# Minibinder edits against a Brevundimonas DUF6455 family protein

Target, a DUF6455 family protein from unclassified Brevundimonas (possibly one domain of it): MSAHSYSLDRPAVYRGLMERMAHALGIDLKAALEDDNIDQGQIERLKLRCSLCDRPDACARLLSAHPNIESAPDYCVNSRTLAELAANGPVFRLG

Starting binder: VLKKLSPESRRFVRELRPMSRRAARKYEEAVRRHGPDSPEAIFHAIRAALGVMDLAKEVGLSEREARELLRSVLGSERLVERALEKLREFRAQ

Backbone model:
Amino acid sequence: MSAHSYSLDRPAVYRGLMERMAHALGIDLKAALEDDNIDQGQIERLKLRCSLCDRPDACARLLSAHPNIESAPDYCVNSRTLAELAANGPVFRLG
Amino acid sequence: VLKKLSPESRRFVRELRPMSRRAARKYEEAVRRHGPDSPEAIFHAIRAALGVMDLAKEVGLSEREARELLRSVLGSERLVERALEKLREFRAQ
């Protein structure tokens, strides 16, 4: 694997981390959007904050190791908003 | 360009500014340590622009206005040019 291929793949590899984090927290983002707990503009803002995160590799490792978590890590730029959605919005049924 | 934004969008831009400025500092560090075409420098250049340019599109800014917003956020015309170059290359994939 060449260094050039690695560098161009890094941003693409970490796409979708916001959605993965929400899912790990039990948040049903589709239902939250349908129920007006969050609108599409707010979804785009969560993604935008996540794109500015300095710790995407730590986030990806956490989510790979722990498919369910009770709280976002302290470095997560969306932690406050995701905590509110988990507490007040539709969530997946926990096993 | 800020005065064209809704109050909510202006608050969000103010939230983003320190994060984007940190990405810009990480870019400058990566350039110093590894060079301007290094994987780390390219990564930070892309992420410094990606979210701001997506926000600009969401709120309906022209290309000129979007560039002006990015410049106000990043504080460096040279970084804006570099970040947009790498972002265009990234999106062409």

Every structure and binding outcome below was computed, not measured.

## 1. Phenylalanine 43 to leucine

The starting binder served as the first working design. Its Phe43, in helix 2, lay against target Arg10, Pro11 and Pro56. Leucine here likely made a far poorer binder. No reliable pose emerged, suggesting that these residues needed the broad aromatic ring.

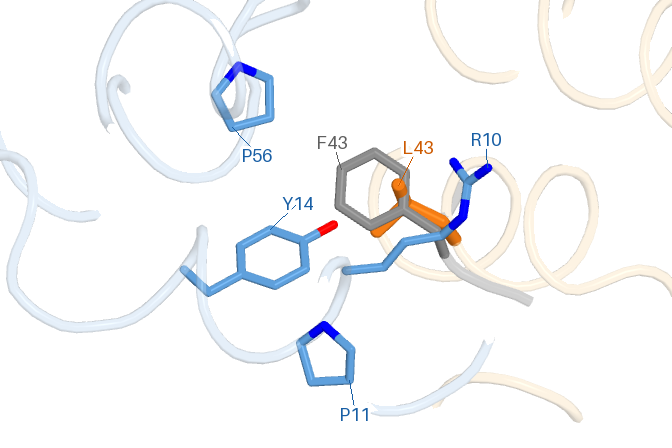
Phenylalanine 43 (gray) to leucine (orange), with target Arg10, Pro11, Tyr14 and Pro56 (blue). Here and below, any dashes link polar atoms that lie close in one sampled model; a bond that most other predictions lack is treated as absent in the text.

## 2. Glutamate 40 to isoleucine

Binder Glu40, in helix 2, only grazed target Arg10. The isoleucine mutant was a weaker predicted binder than the working design. Its placement was uncertain; a negative charge near the arginine may have helped even without close contact.

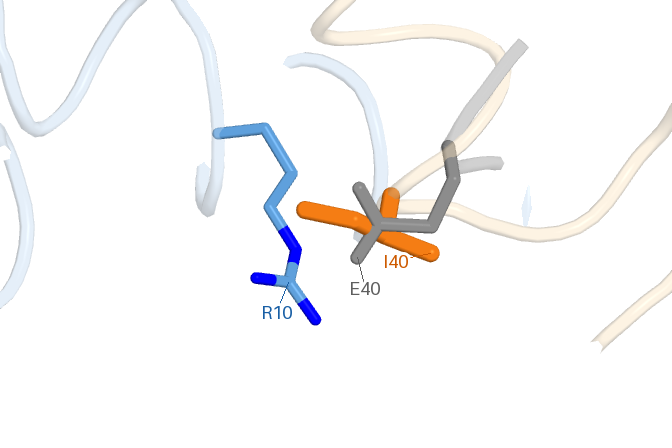
Glutamate 40 to isoleucine, with target Arg10.

## 3. Phenylalanine 12 to tryptophan

Binder Phe12, in helix 1, packed against target Arg45, Leu48 and Arg49. Predicted binding after the edit to tryptophan was much weaker. No dependable pose was found, perhaps because the double ring was too large.

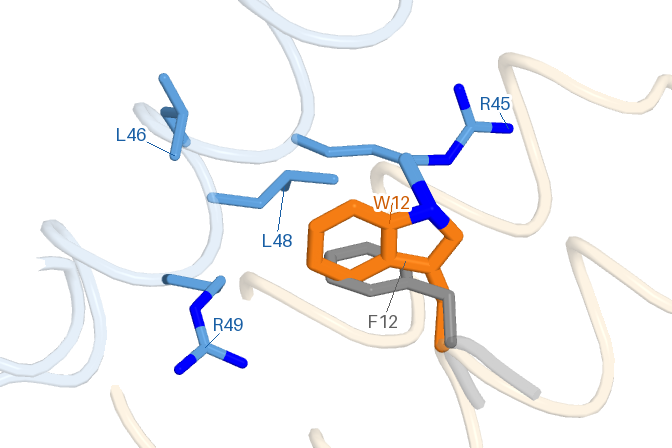
Phenylalanine 12 to tryptophan, with target Arg45, Leu48 and Arg49.

## 4. Glutamate 58 to valine

Binder Glu58, in helix 2, formed a salt bridge with target Arg45. Valine was predicted to destabilize binding strongly. The complex was poorly defined, plausibly because valine could not pair with arginine and is less suited to helices.

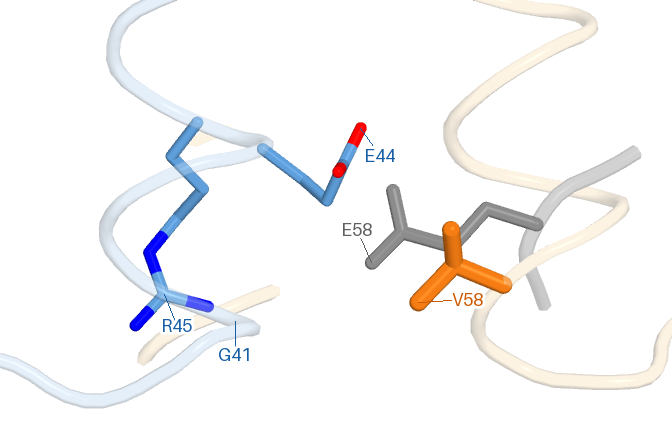
Glutamate 58 to valine, with target Glu44 and Arg45.

## 5. Phenylalanine 12 to glutamine

This edit put a polar amide where binder Phe12 met target Arg45, Leu48 and Arg49. Computed binding strength seemed far lower than for the working design. The mutant lacked a convincing pose, probably because glutamine covered the leucine and the arginine stems poorly.

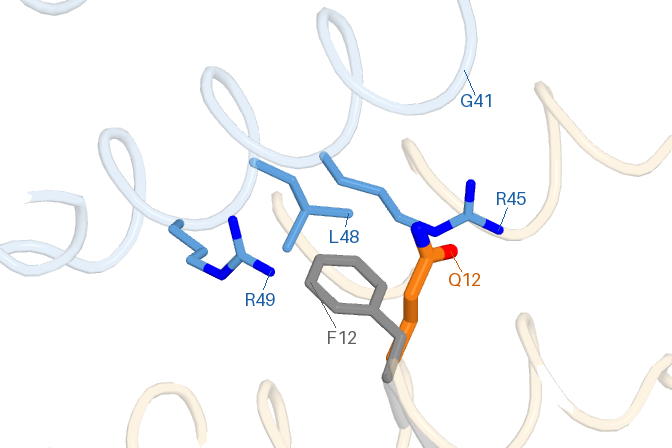
Phenylalanine 12 to glutamine, overlaid on the earlier pose, with target Arg45, Leu48 and Arg49.

## 6. Arginine 47 to alanine

Binder Arg47, in helix 2, hydrogen-bonded to the backbone of target Leu52 and Cys53 and formed a salt bridge with target Asp54. When alanine was introduced, predicted binding was greatly weakened. No trustworthy pose remained, consistent with the loss of a polar anchor.

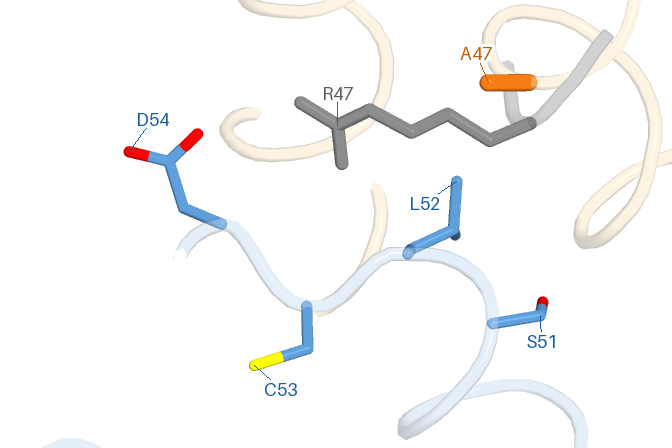
Arginine 47 to alanine, with target Leu52, Cys53 and Asp54.

## 7. Leucine 16 to isoleucine

Binder Leu16, in helix 1, rested on target Leu52. Isoleucine here likely made a better binder than the working design. It reached target Leu48 as well as Leu52, so its different branching apparently fitted this hydrophobic patch better. The edit was carried forward.

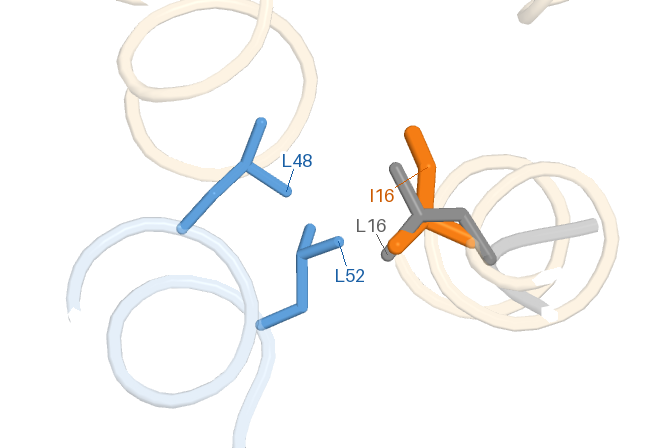
Leucine 16 to isoleucine, with target Leu48 and Leu52.

## 8. Glycine 51 to leucine

Binder Gly51, in helix 2, brushed target Leu48 and Ser51. The leucine mutant was a much weaker predicted binder than the working design. It had no settled pose, suggesting little room for a side chain.

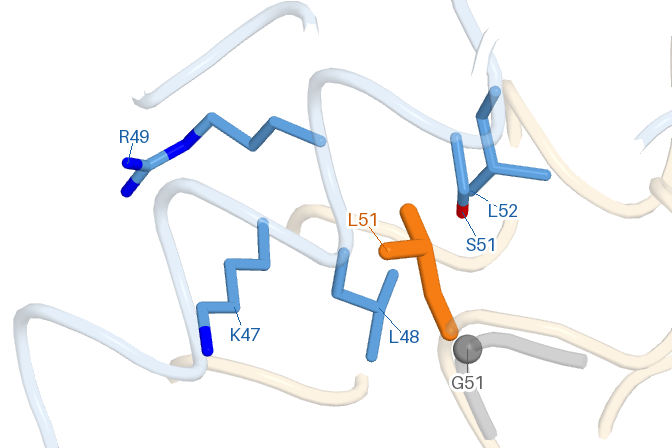
Glycine 51 to leucine, overlaid on the earlier pose, with target Leu48, Ser51 and Leu52.

## 9. Phenylalanine 12 to tryptophan, with Ile16

Tryptophan again replaced the binder ring that contacted target Arg45, Leu48 and Arg49, now alongside Ile16. Predicted binding was much weaker. The pose was again unresolved, so the new neighbor had apparently not made room.

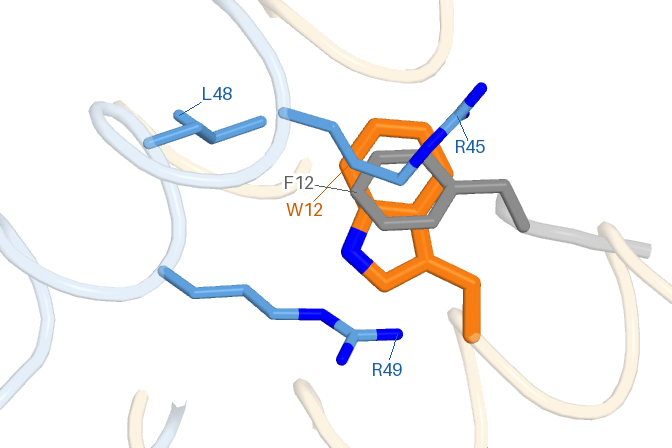
Phenylalanine 12 to tryptophan, with target Arg45, Leu48 and Arg49.

## 10. Phenylalanine 12 to tyrosine

This edit added a hydroxyl to the binder ring lying on target Arg45, Leu48 and Arg49. The predicted effect on binding was strongly destabilizing. No reliable complex emerged. Together with tryptophan and glutamine, this suggested a snug site intolerant of extra bulk or polarity.

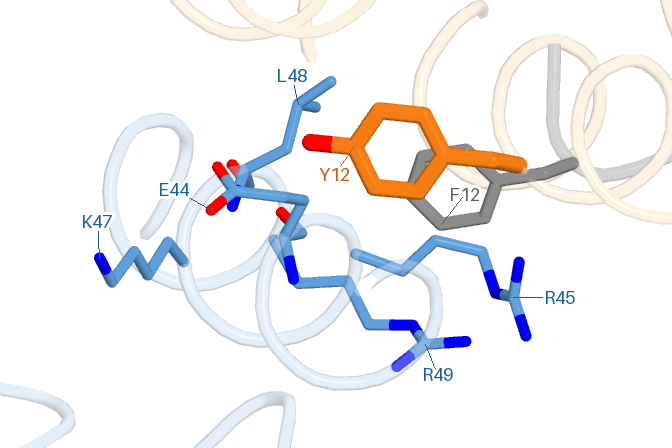
Phenylalanine 12 to tyrosine, overlaid on the earlier pose, with target Arg45, Leu48 and Arg49.

## 11. Phenylalanine 43 to methionine

In the working design, binder Phe43 now contacted target Pro11 and Tyr14. Computed binding strength for the methionine mutant seemed far lower. Met43 touched target Arg10 and Tyr14 but left Pro11; a flexible chain probably substituted poorly for a flat ring.

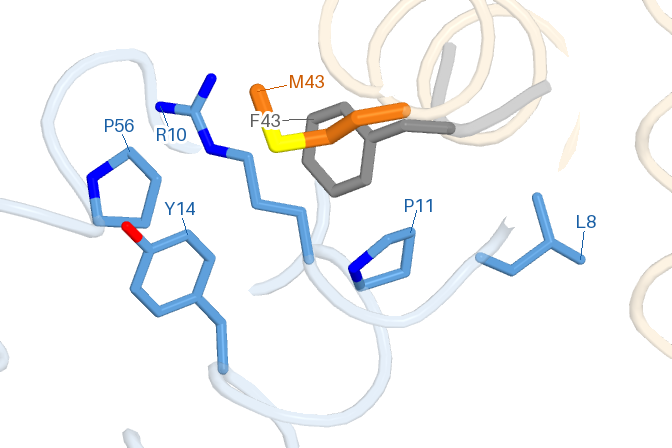
Phenylalanine 43 to methionine, with target Arg10, Pro11 and Tyr14.

## 12. Glycine 51 to glutamate

Binder Gly51 had only faint contact with target Leu48 and Ser51. When glutamate was introduced, predicted binding was greatly weakened. The mutant could not be placed reliably, possibly because it forced both bulk and charge against the target helix.

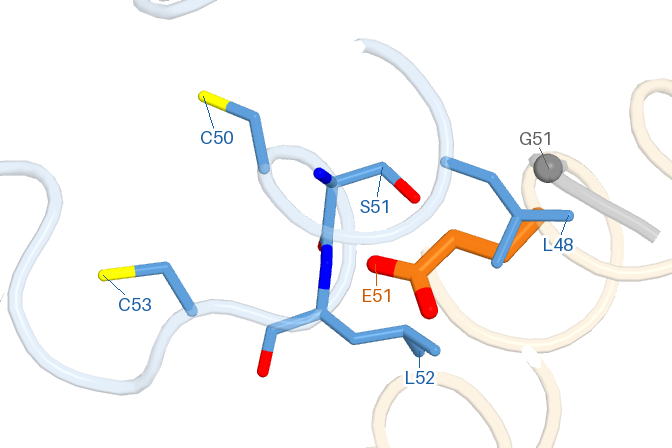
Glycine 51 to glutamate, overlaid on the earlier pose, with target Leu48, Ser51 and Leu52.

## 13. Leucine 55 to phenylalanine

Binder Leu55, in helix 2, by now scarcely reached target Leu48. Phenylalanine here likely made a better binder than the working design. The ring packed against target Arg45 and Leu48, presumably filling space that leucine had left open. Elsewhere, binder Glu40 gained a salt bridge with target Arg10. The edit was kept.

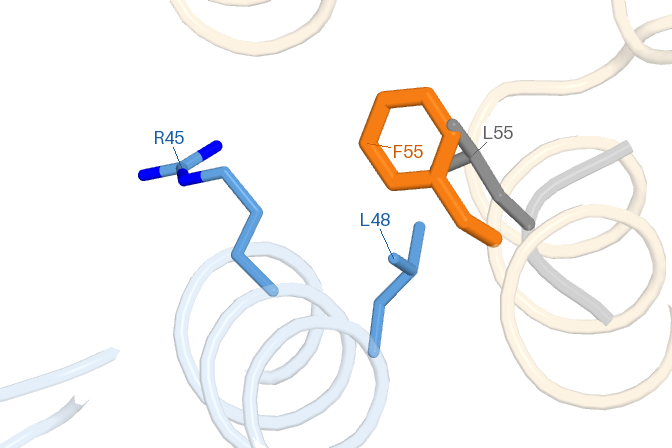
Leucine 55 to phenylalanine, with target Arg45 and Leu48.

## 14. Glycine 51 to proline

Binder Gly51 lightly touched target Leu48 and Ser51. The proline mutant was a weaker predicted binder than the working design. Pro51 met target Leu52 and the pose shifted. Binder Glu15 gained packing against target Arg49, but binder Glu8, Ile16 and Met19 lost theirs against target Arg45, Leu48 and Arg49, respectively. Even this compact, helix-distorting residue seemed to displace the binder.

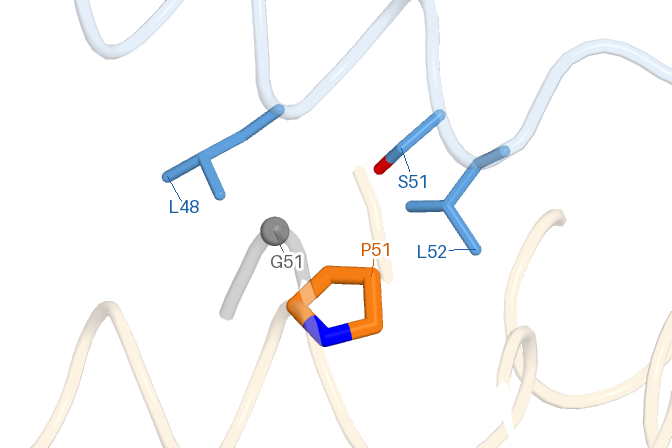
Glycine 51 to proline, with target Leu48, Ser51 and Leu52.

## 15. Lysine 26 to glutamine

Binder Lys26, in helix 1, had no consistent target contact. Predicted binding after the edit to glutamine was stronger. Gln26 merely grazed target Asp54, which did not explain the gain.

Elsewhere, binder Phe43, Arg47 and Leu50 gained packing against target Ala12, Asp54 and Val13, respectively. Binder Phe43 and Ile46 left target Pro11, and the binder's own Asp54 no longer sat near the like-charged target Glu44. The benefit may thus have been indirect. The edit joined the working design.

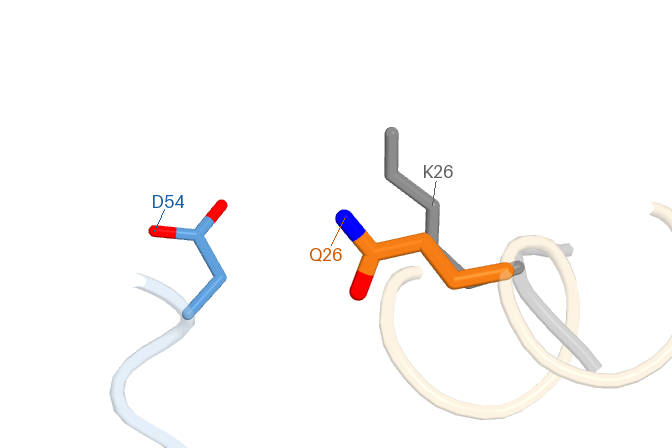
Lysine 26 to glutamine, with target Asp54.

## 16. Phenylalanine 43 to alanine

Binder Phe43 now lay among target Arg10, Ala12, Tyr14 and Pro56. Alanine was predicted to destabilize binding. It hardly touched target Ala12 and Val13, and the pose moved. Binder Arg47 traded its hydrogen bond to the backbone of target Leu52 for one to Ala12 and stopped packing on target Asp54, while binder Leu50 lost target Val13. The ring apparently helped hold its neighbors in position.

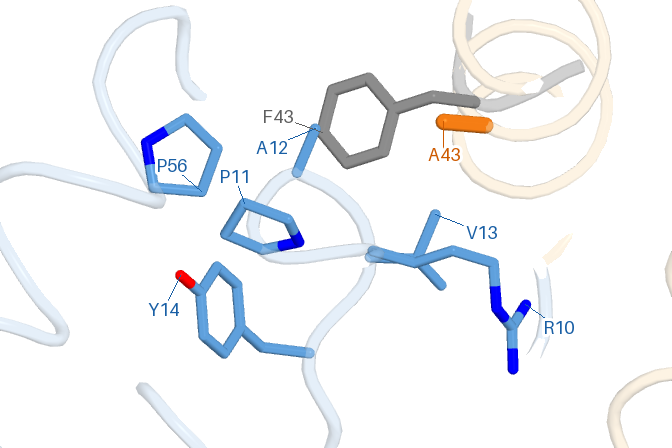
Phenylalanine 43 to alanine, with target Arg10, Ala12, Val13, Tyr14 and Pro56.

## 17. Glycine 51 to isoleucine

This edit placed a branched side chain where binder Gly51 skimmed target Leu48 and Ser51. Computed binding strength seemed far lower than for the working design. No credible pose resulted, again pointing to a lack of space.

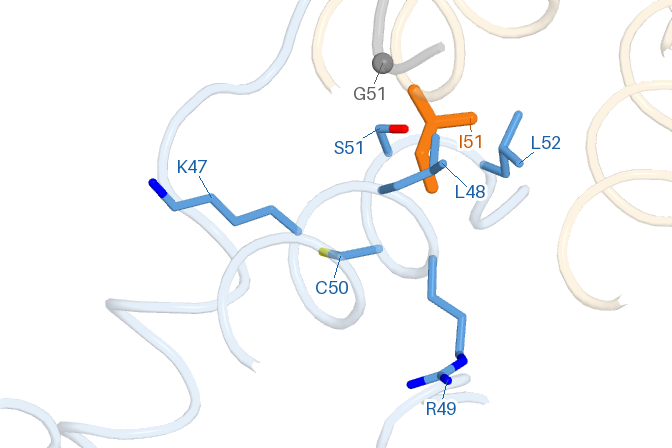
Glycine 51 to isoleucine, overlaid on the earlier pose, with target Leu48, Ser51 and Leu52.

## 18. Arginine 47 to tryptophan

Binder Arg47 hydrogen-bonded to the backbone of target Leu52 and Cys53 and packed against target Asp54. When tryptophan was introduced, predicted binding was greatly weakened. Trp47 packed against target Pro11, Tyr14, Arg15 and Ser51 and hydrogen-bonded to the Ser51 backbone.

Binder Arg22 gained a hydrogen bond to the backbone of target Leu52, and binder Phe43 and Ile46 regained target Pro11. However, binder Phe43, Leu50 and Phe55 lost target Ala12, Val13 and Glu44, respectively. The new contacts apparently could not replace arginine's charge and hydrogen-bonding geometry.

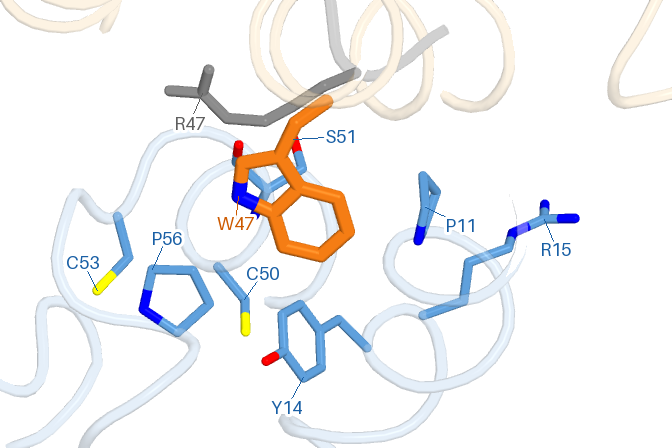
Arginine 47 to tryptophan, with target Pro11, Tyr14, Arg15 and Ser51.

## What the predictions favored

The best design was mutant 15, which combined leucine 16 to isoleucine, leucine 55 to phenylalanine and lysine 26 to glutamine. It had a confidently modelled interface and far better predicted binding than the start.

Final binder: VLKKLSPESRRFVREIRPMSRRAARQYEEAVRRHGPDSPEAIFHAIRAALGVMDFAKEVGLSEREARELLRSVLGSERLVERALEKLREFRAQ

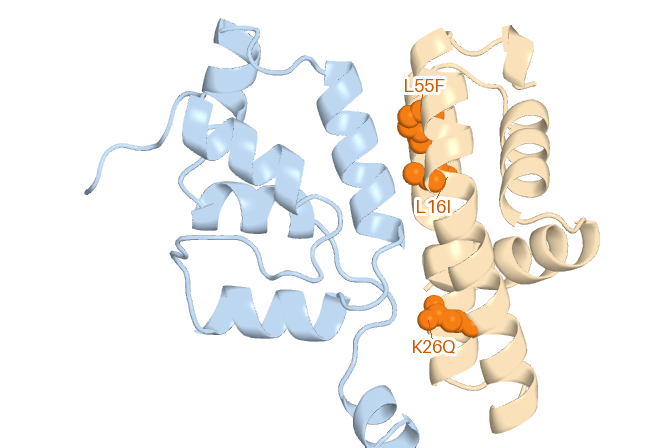
The final complex, with the target pale blue, the binder pale orange and the changed side chains as orange spheres.

The predictions favored hydrophobic cover for the target helix bearing Leu48 and Leu52, supplied by binder Phe12, Ile16, Met19 and Phe55, with glycine at binder position 51 apparently allowing a close approach. The target loop around Ala12 and Val13 was met by binder Phe43, Leu50 and Phe90.

Polar contacts completed the modelled interface. Binder Arg47 bonded to the backbone of target Leu52 and Cys53, while binder Glu15, Arg22 and Glu40 paired with target Arg49, Asp54 and Arg10, respectively. Glutamine was preferred to lysine at binder position 26. Glutamate was preferred to valine at 58, though only in the starting design; it ended up near the like-charged target Glu44.

The predictions argued against bulkier or more polar residues at binder position 12, losing the ring at 43, removing the charge at 40 or 47, and adding a side chain at 51.